# Redesigning a Minibinder for a Bacterial Response Regulator

The target is a bacterial two-component system response regulator.

Target sequence: MNVNPELEIVIVEDNPNDAELLMRIFKKHNMVNNIVLLKDGEEAMDYFFGENGAVQVKPRVVILDLKLPKVNGIEILRKFKSDQRTKETPVVILTSSREEKDLKDAYSAGVNSYVIKPIKFADFAKVVSDLQLYWMLMNKPPVR

Starting binder: MTQDEIMDEVVREIVSKSPLREREAQFVGVVVEYIFSQNLPMSREEIEELTRLVVDQVLEKAAKQ

In silico complex, binder last:
Amino acid sequence: MNVNPELEIVIVEDNPNDAELLMRIFKKHNMVNNIVLLKDGEEAMDYFFGENGAVQVKPRVVILDLKLPKVNGIEILRKFKSDQRTKETPVVILTSSREEKDLKDAYSAGVNSYVIKPIKFADFAKVVSDLQLYWMLMNKPPVR
Amino acid sequence: MTQDEIMDEVVREIVSKSPLREREAQFVGVVVEYIFSQNLPMSREEIEELTRLVVDQVLEKAAKQ
């Protein structure tokens, strides 16, 4: 059992350069002490739910790419938001997908924030607004 | 100065003069640096504009809460 007295971010990203960038930036700015990186959708499903379907970890926030090998990010999102144990965990989509279907599916599934990479100057005000709410949630203990 | 050093200096200068709480300042740093890394190269003026806009959005959102 992993007892986490600190904030925990899980990043699901198959691109190692993108993943390393996020981890480096979070650590540099002292935002989190515990970051978990998962490199594909199957690894993510195993990490959160395991083979027996029990919830193994309750992160404070999940940063999720949609375009993942093996298990698609939308499937992971749906599982998270359909399970009472995980549905209140904030999920931020951070993806290169520009497909309208992906956006619609994510919001139908209950995503908390949807951010498209790369972030242009014209778009960053929207990104900041979408992310700040979930930042404040990271200051609260998980559970409840 | 390198691009990273310029970005760090600009963020520090603007954040230190802003009425941000510690967590908000940390969030500004993360967002500015993430966007900066996706838009290289950036002039000092562009980094300043980005940083001020991020700070303003954070302060506006915080005031509504």
């Amino acid at each position: 059992m992993n007892v986490n007295p600190e904030l925990e971010i899980v990043i699901v990203e198959d691109n190692p350069n993108d993943a390393e960038l996020l981890m480096r930036i979070f650590k540099k700015h002292n935002m989190v002490n515990n970051i978990v990186l998962l490199k594909d959708g199957e690894e993510a499903m195993d990490y959160f739910f395991g083979e027996n379907g029990a919830v193994q970890v309750k992160p404070r926030v999940v940063i999720l790419d949609l375009k993942l090998p093996k298990v698609n990010g939308i499937e992971i999102l749906r599982k998270f938001k359909s399970d009472q144990r995980t549905k209140e965990t904030p999920v931020v989509i951070l993806t290169s997908s520009r497909e309208e279907k992906d956006l619609k599916d994510a919001y139908s599934a209950g995503v908390n924030s949807y951010v498209i990479k790369p972030i242009k100057f014209a778009d960053f005000a929207k990104v900041v607004s979408d992310l700040q709410l979930y930042w404040m949630l990271m200051n609260k203990p998980p559970v409840r | 100065m390198t691009q990273d050093e310029i970005m760090d200096e600009v963020v520090r200068e603007i954040v230190s003069k802003s009425p941000l709480r510690e967590r908000e300042a940390q969030f500004v740093g993360v967002v500015v640096e993430y966007i900066f890394s996706q838009n290289l190269p950036m002039s000092r003026e562009e980094i300043e504009e980005l940083t001020r806009l991020v700070v303003d959005q954070v302060l506006e959102k915080a005031a509504k809460q």

Every structure and every effect on binding described here comes from computation, not experiment.

## 1. E33R

In the binder's second helix, E33 rests against target I25 and K28, forms a salt bridge with K28 and hydrogen-bonds to H29. Might E33R make this a weaker binder?

Yes, it is predicted to be far weaker, and the variant has no reliable placement on the target. Arginine puts a positive charge beside K28, probably turning attraction into repulsion.

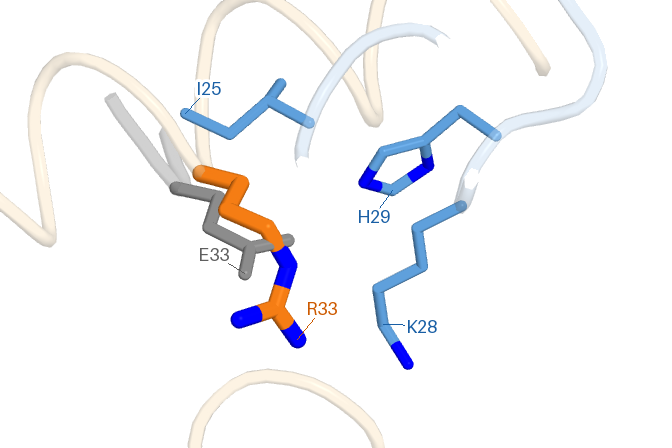
E33R beside target I25, K28 and H29, with the old side chain gray, the new one orange and target residues blue. Only one of the repeated predictions is pictured each time, with dashes for its possible hydrogen bonds; only those that persist from model to model count as bonds in the text.

## 2. F27H

Also in the second helix, F27 lies against target L131, Q132 and W135. Is F27H an upgrade over the working design, still the starting sequence?

No, it is a large predicted downgrade, with no trustworthy model of the complex. Histidine keeps a ring but is smaller and more polar, likely a poor match for this mostly hydrophobic patch.

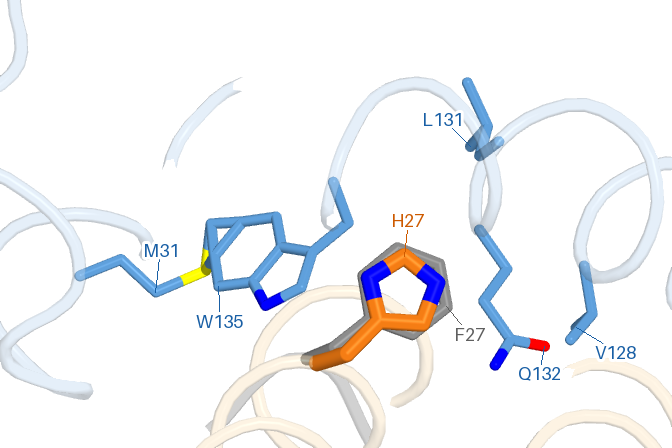
F27H laid onto the earlier design's pose, near target L131, Q132 and W135.

## 3. R23K

The binder's R23 hydrogen-bonds to target N139 and the M31 backbone, while its own backbone bonds to W135. Does R23K weaken or strengthen the grip?

Neither: the predicted grip is essentially unchanged. Lysine only grazes W135, so arginine's hydrogen bonds appear dispensable, at least while the positive charge remains. The working design keeps R23.

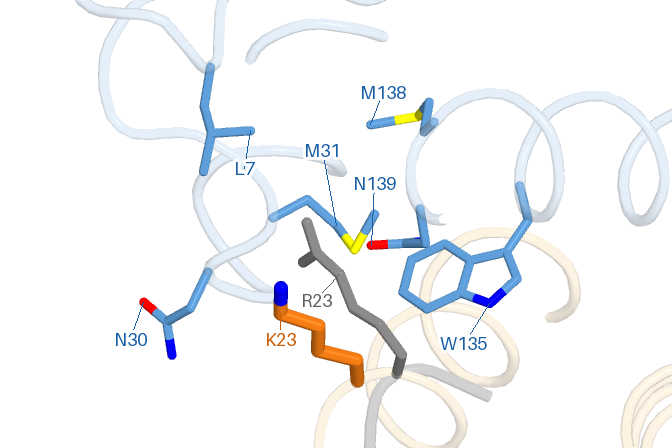
R23K among target M31, W135 and N139.

## 4. F27Q

F27Q replaces the binder ring that meets target L131, Q132 and W135 with a flexible amide. Would that weaken binding?

Yes, greatly, according to the prediction, and the binder's position becomes uncertain. Glutamine can form hydrogen bonds, but it probably cannot replace phenylalanine's broad nonpolar face.

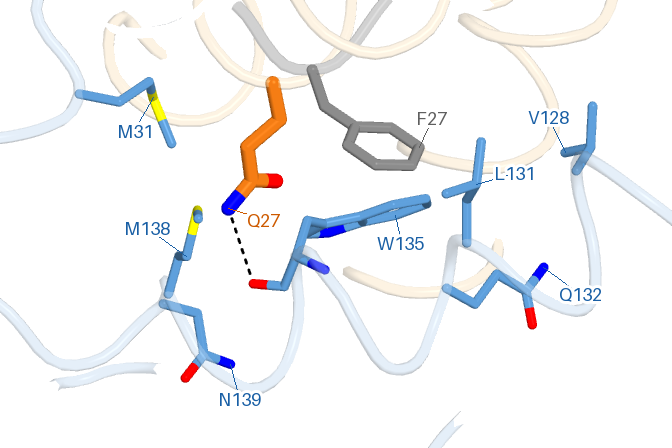
F27Q near target L131, Q132 and W135.

## 5. Y34H

From the second helix, Y34 reaches into a hydrophobic cluster of target L21, L22, I25, L94 and I119. Is Y34H a step up?

No, it is a long step down in predicted binding, and no convincing arrangement emerges. The shorter, more polar histidine would likely leave this pocket underfilled.

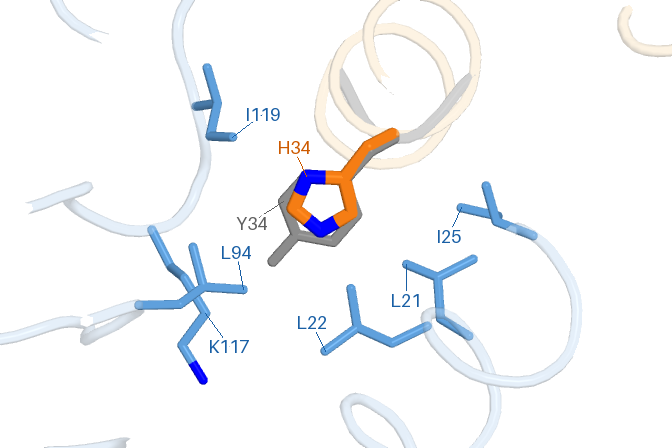
Y34H with target L21, L22, I25, L94, K117 and I119.

## 6. E33A

E33A trims the binder glutamate that engages target I25, K28 and H29 down to a methyl group. Does the grip loosen or tighten?

It loosens in the model. Alanine still touches I25, but the salt bridge and hydrogen bond disappear. Binder V30 also loses target M31, while binder K61 gains contact with S129. The penalty is milder than with arginine, suggesting that removing the negative charge hurts and reversing it hurts more.

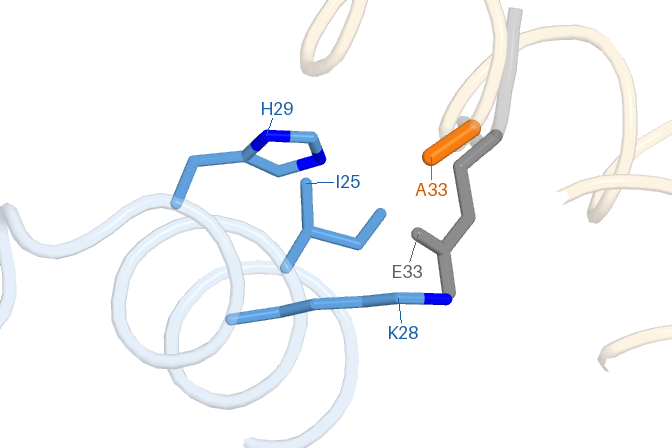
E33A beside target I25, K28 and H29.

## 7. F27M

F27M offers target L131, Q132 and W135 a flexible hydrophobic chain in place of the binder's ring. Does the binder come out weaker?

Yes, much weaker by prediction, with no dependable binding orientation. Hydrophobicity alone seems insufficient, and phenylalanine's flat, rigid shape may matter too.

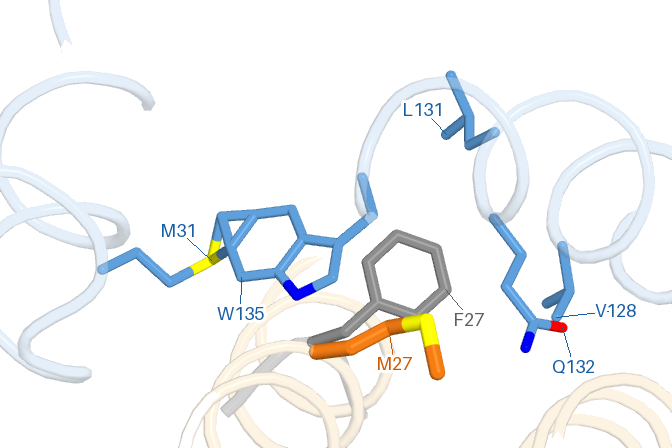
F27M laid onto the earlier design's pose, near target M31, L131, Q132 and W135.

## 8. V58H

In the binder's third helix, V58 only brushes target Q132. Does V58H improve on the working design?

No, predicted binding falls sharply, and the complex cannot be modelled with confidence. So faint a contact does not explain this. Perhaps valine supports the binder's own fold, or histidine is too bulky here.

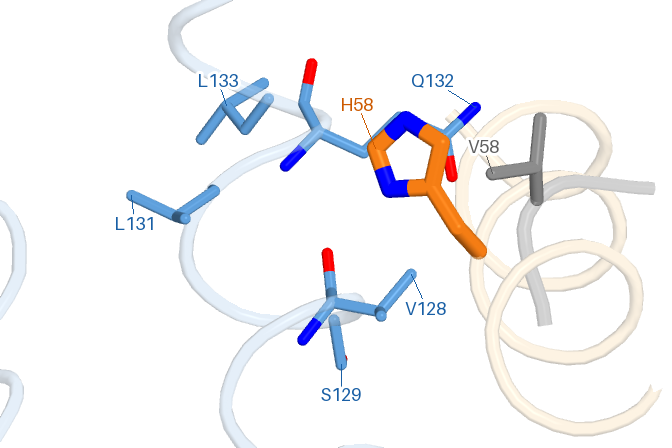
V58H laid onto the earlier design's pose, near target L131, Q132 and L133.

## 9. Q26K

Q26, in the second helix, hydrogen-bonds to the backbone of N30 in a target loop. Would Q26K weaken or strengthen the hold?

It strengthens the predicted hold. Lysine keeps the hydrogen bond and also lies against N30. Nearby, binder R23 gains a bond to the target L137 backbone and binder E24 gains one to Y134, while F27 leaves L131. The longer side chain may seat this end of the helix more snugly. Q26K joins the working design.

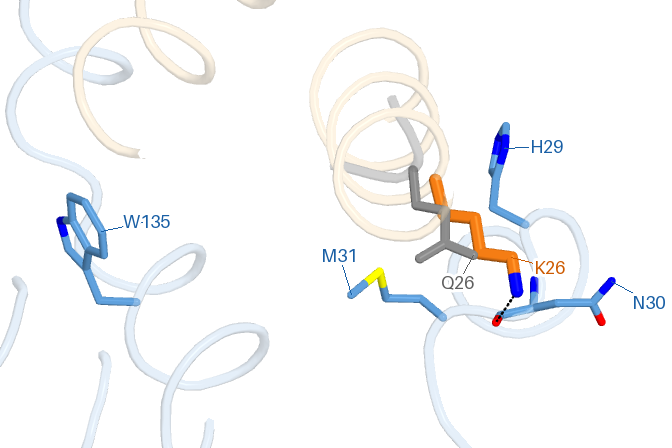
Q26K near target H29, N30, M31 and W135.

## 10. N39V

In the loop after the second helix, N39 hydrogen-bonds to the backbones of target I119 and F121 and touches K120 and F121. Might N39V make a weaker binder?

Yes, a far weaker one in the prediction. Valine contacts only I119, and the binder shifts, bringing its I35 against target V127 and pulling R23 from L137 and M138. Valine's side chain cannot hydrogen-bond, which probably removes an anchor to the target's backbone.

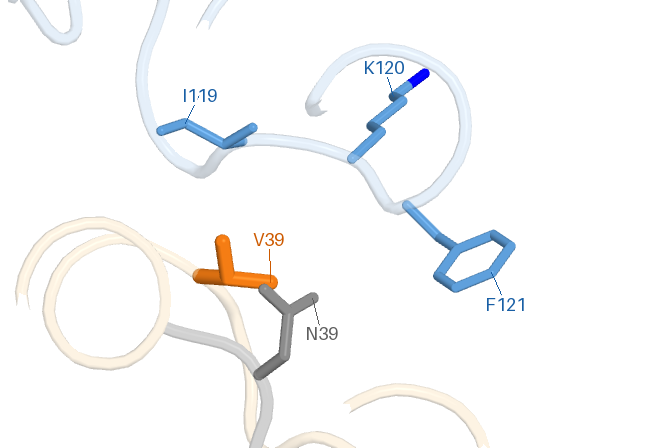
N39V beside target I119, K120 and F121.

## 11. S37G

Late in the second helix, the small S37 sits against target L21. Is S37G an upgrade?

No, it is a steep predicted downgrade. Glycine makes no lasting target contact. Binder F27 returns to target L131, Q132 and W135, while R23 and E24 lose their bonds to L137 and Y134. Besides giving up L21, glycine may destabilize the helix carrying much of the interface.

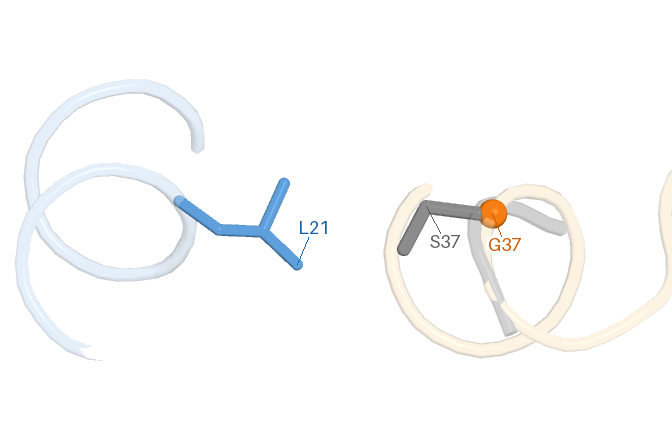
S37G next to target L21.

## 12. E24N

In the working design, E24 hydrogen-bonds to target Y134 and touches both Y134 and M138. Which way does E24N move the grip?

The modelled grip becomes much weaker, and the binder finds no reliable placement. Asparagine is shorter, uncharged and less comfortable in a helix, so the cause could lie at the interface or within the binder.

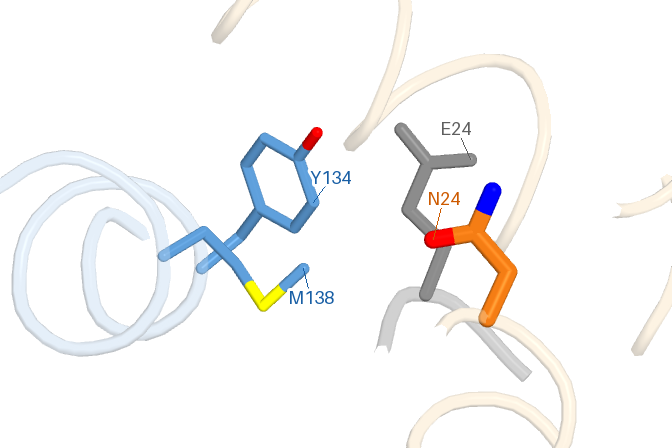
E24N laid onto the earlier design's pose, near target Y134 and M138.

## 13. E46K

E46, in the third helix, leans on target F121. Would the charge reversal E46K weaken binding?

No, predicted binding is about equivalent. Lysine touches F121 too, although binder E24 loses some contact with target Y134. The ring probably meets the hydrocarbon stem that both side chains share, making charge unimportant. The working design keeps E46.

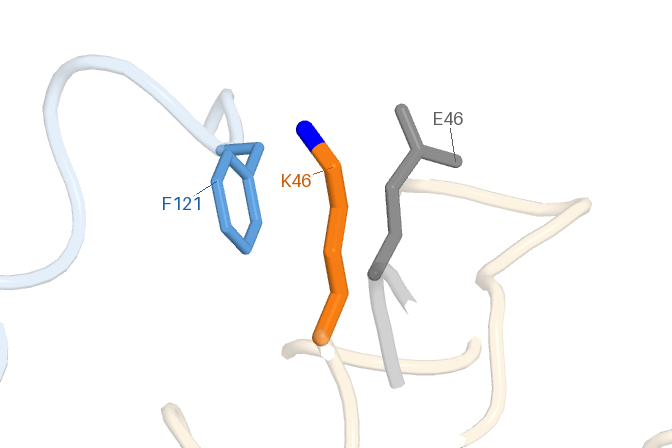
E46K next to target F121.

## 14. K26S

The binder's K26 lies along target N30 and hydrogen-bonds to its backbone. Is K26S an improvement?

No, it is a major predicted setback, leaving the binding orientation uncertain. Serine is probably too short to reach the backbone that both glutamine and lysine engage.

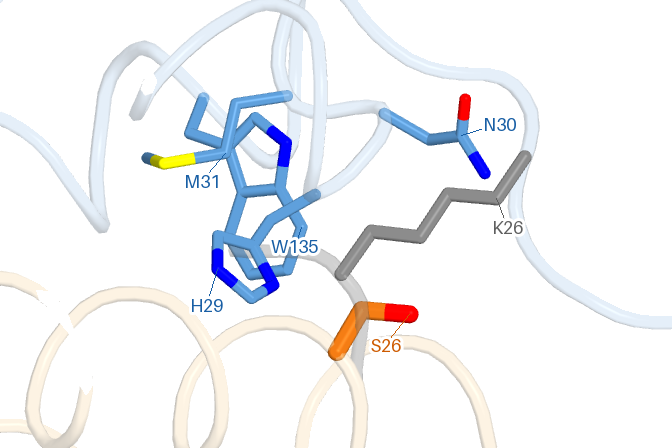
K26S near target H29, N30 and M31.

## 15. L53F

In the third helix, L53 meets target F124 and A125. Does L53F loosen or tighten the grip?

It tightens the predicted grip. Phenylalanine keeps both contacts and adds V128, likely covering this hydrophobic helix face more fully. The gain comes even though binder R23 lets go of target M138 and E24 lets go of Y134, so that Y134 contact alone seems unlikely to explain the E24N result. L53F joins Q26K in the working design.

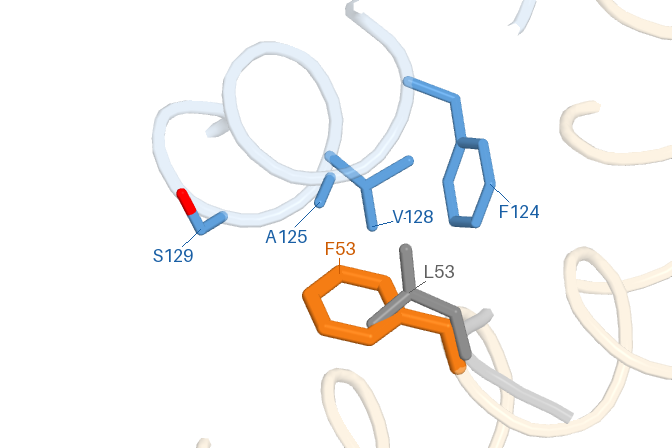
L53F with target F124, A125, V128 and S129.

## 16. F27I

The binder's F27 now nestles against target M31 and L137. Could F27I make this a weaker binder?

Yes, it is computed to be far weaker. Isoleucine touches M138 instead, binder V30 loses target M31, and binder Q38 loses its bond to the I119 backbone. As with histidine, glutamine and methionine, the likely shortfall is a large, flat, nonpolar ring.

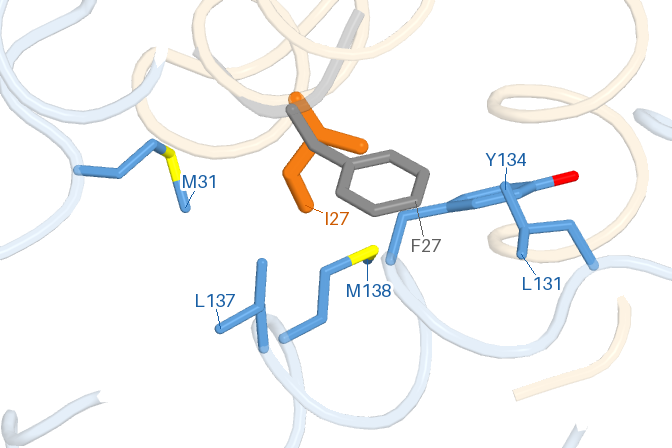
F27I among target M31, L137 and M138.

## 17. G29R

G29, in the binder's second helix, hydrogen-bonds through its backbone to target H29. Is G29R an upgrade over the working design?

No, it is a predicted downgrade. Arginine lies against H29, but the backbone bond is gone. Having no side chain may be what lets the helix approach closely enough to form it.

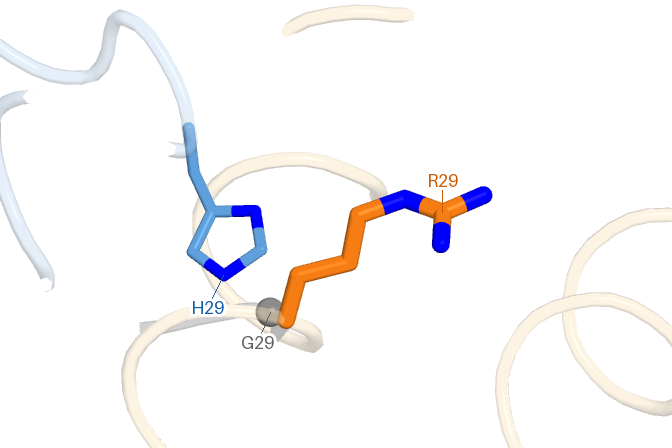
G29R next to target H29.

## 18. A62W

Near the end of the third helix, A62 has no consistent contact with the target. Does A62W weaken or strengthen the hold?

It weakens the modelled hold. Tryptophan reaches target Y134 and M138, and binder R23 regains M138. These added contacts do not account for the decline, but they show that touching more of the target need not improve a prediction.

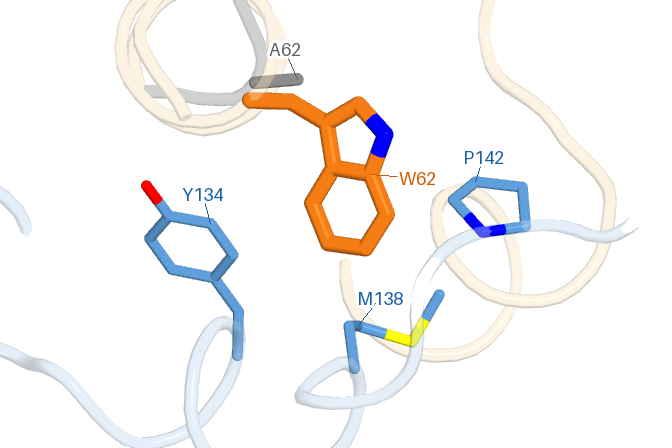
A62W near target Y134, M138 and P142.

## 19. V54I

V54, in the third helix, sits against target V128. Would the extra carbon of V54I make a weaker binder?

Yes, predicted binding is weaker. Isoleucine still meets V128, while binder R23 regains target M138 and E24 regains its bond to Y134. The contacts offer no clear explanation, though the extra bulk may crowd a snug site.

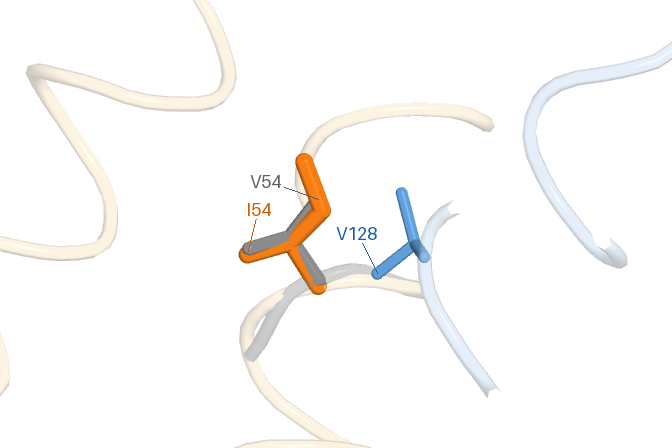
V54I next to target V128.

## The resulting design

The best design overall carries Q26K and L53F, and is predicted to bind far better than the start, with a confidently modelled interface.

Final binder: MTQDEIMDEVVREIVSKSPLREREAKFVGVVVEYIFSQNLPMSREEIEELTRFVVDQVLEKAAKQ

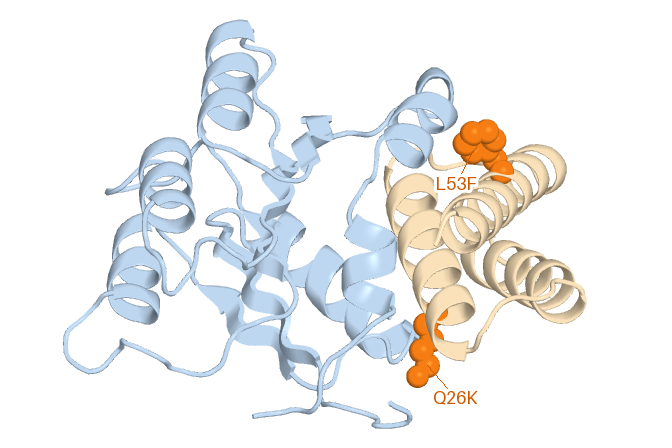
The final complex, with the target pale blue, the binder pale orange and the side chains that differ from the start as orange spheres.

## What this target wants from a binder

The predictions favor large aromatic side chains at three hydrophobic sites: binder Y34 in the pocket of target L21, L22, I25, L94 and I119; F27 against target M31 and L137; and F53 across target F124, A125 and V128. Binder V30, I35 and L50 add nonpolar contact, though they go untested.

Around these, the predictions favor well-placed polar groups: an acid at binder position 33 for target K28 and H29, a long lysine at 26 for the N30 backbone, and asparagine at 39 for the I119 and F121 backbones. Binder positions 23 and 46 tolerate lysine without gaining from it.

They disfavor a positive charge at binder position 33, losing the phenyl ring at 27, shortening E24, K26 or Y34, and glycine at 37. The added bulk tried at G29, V54, V58 and A62 also lowers predicted binding, so those binder positions are best left small.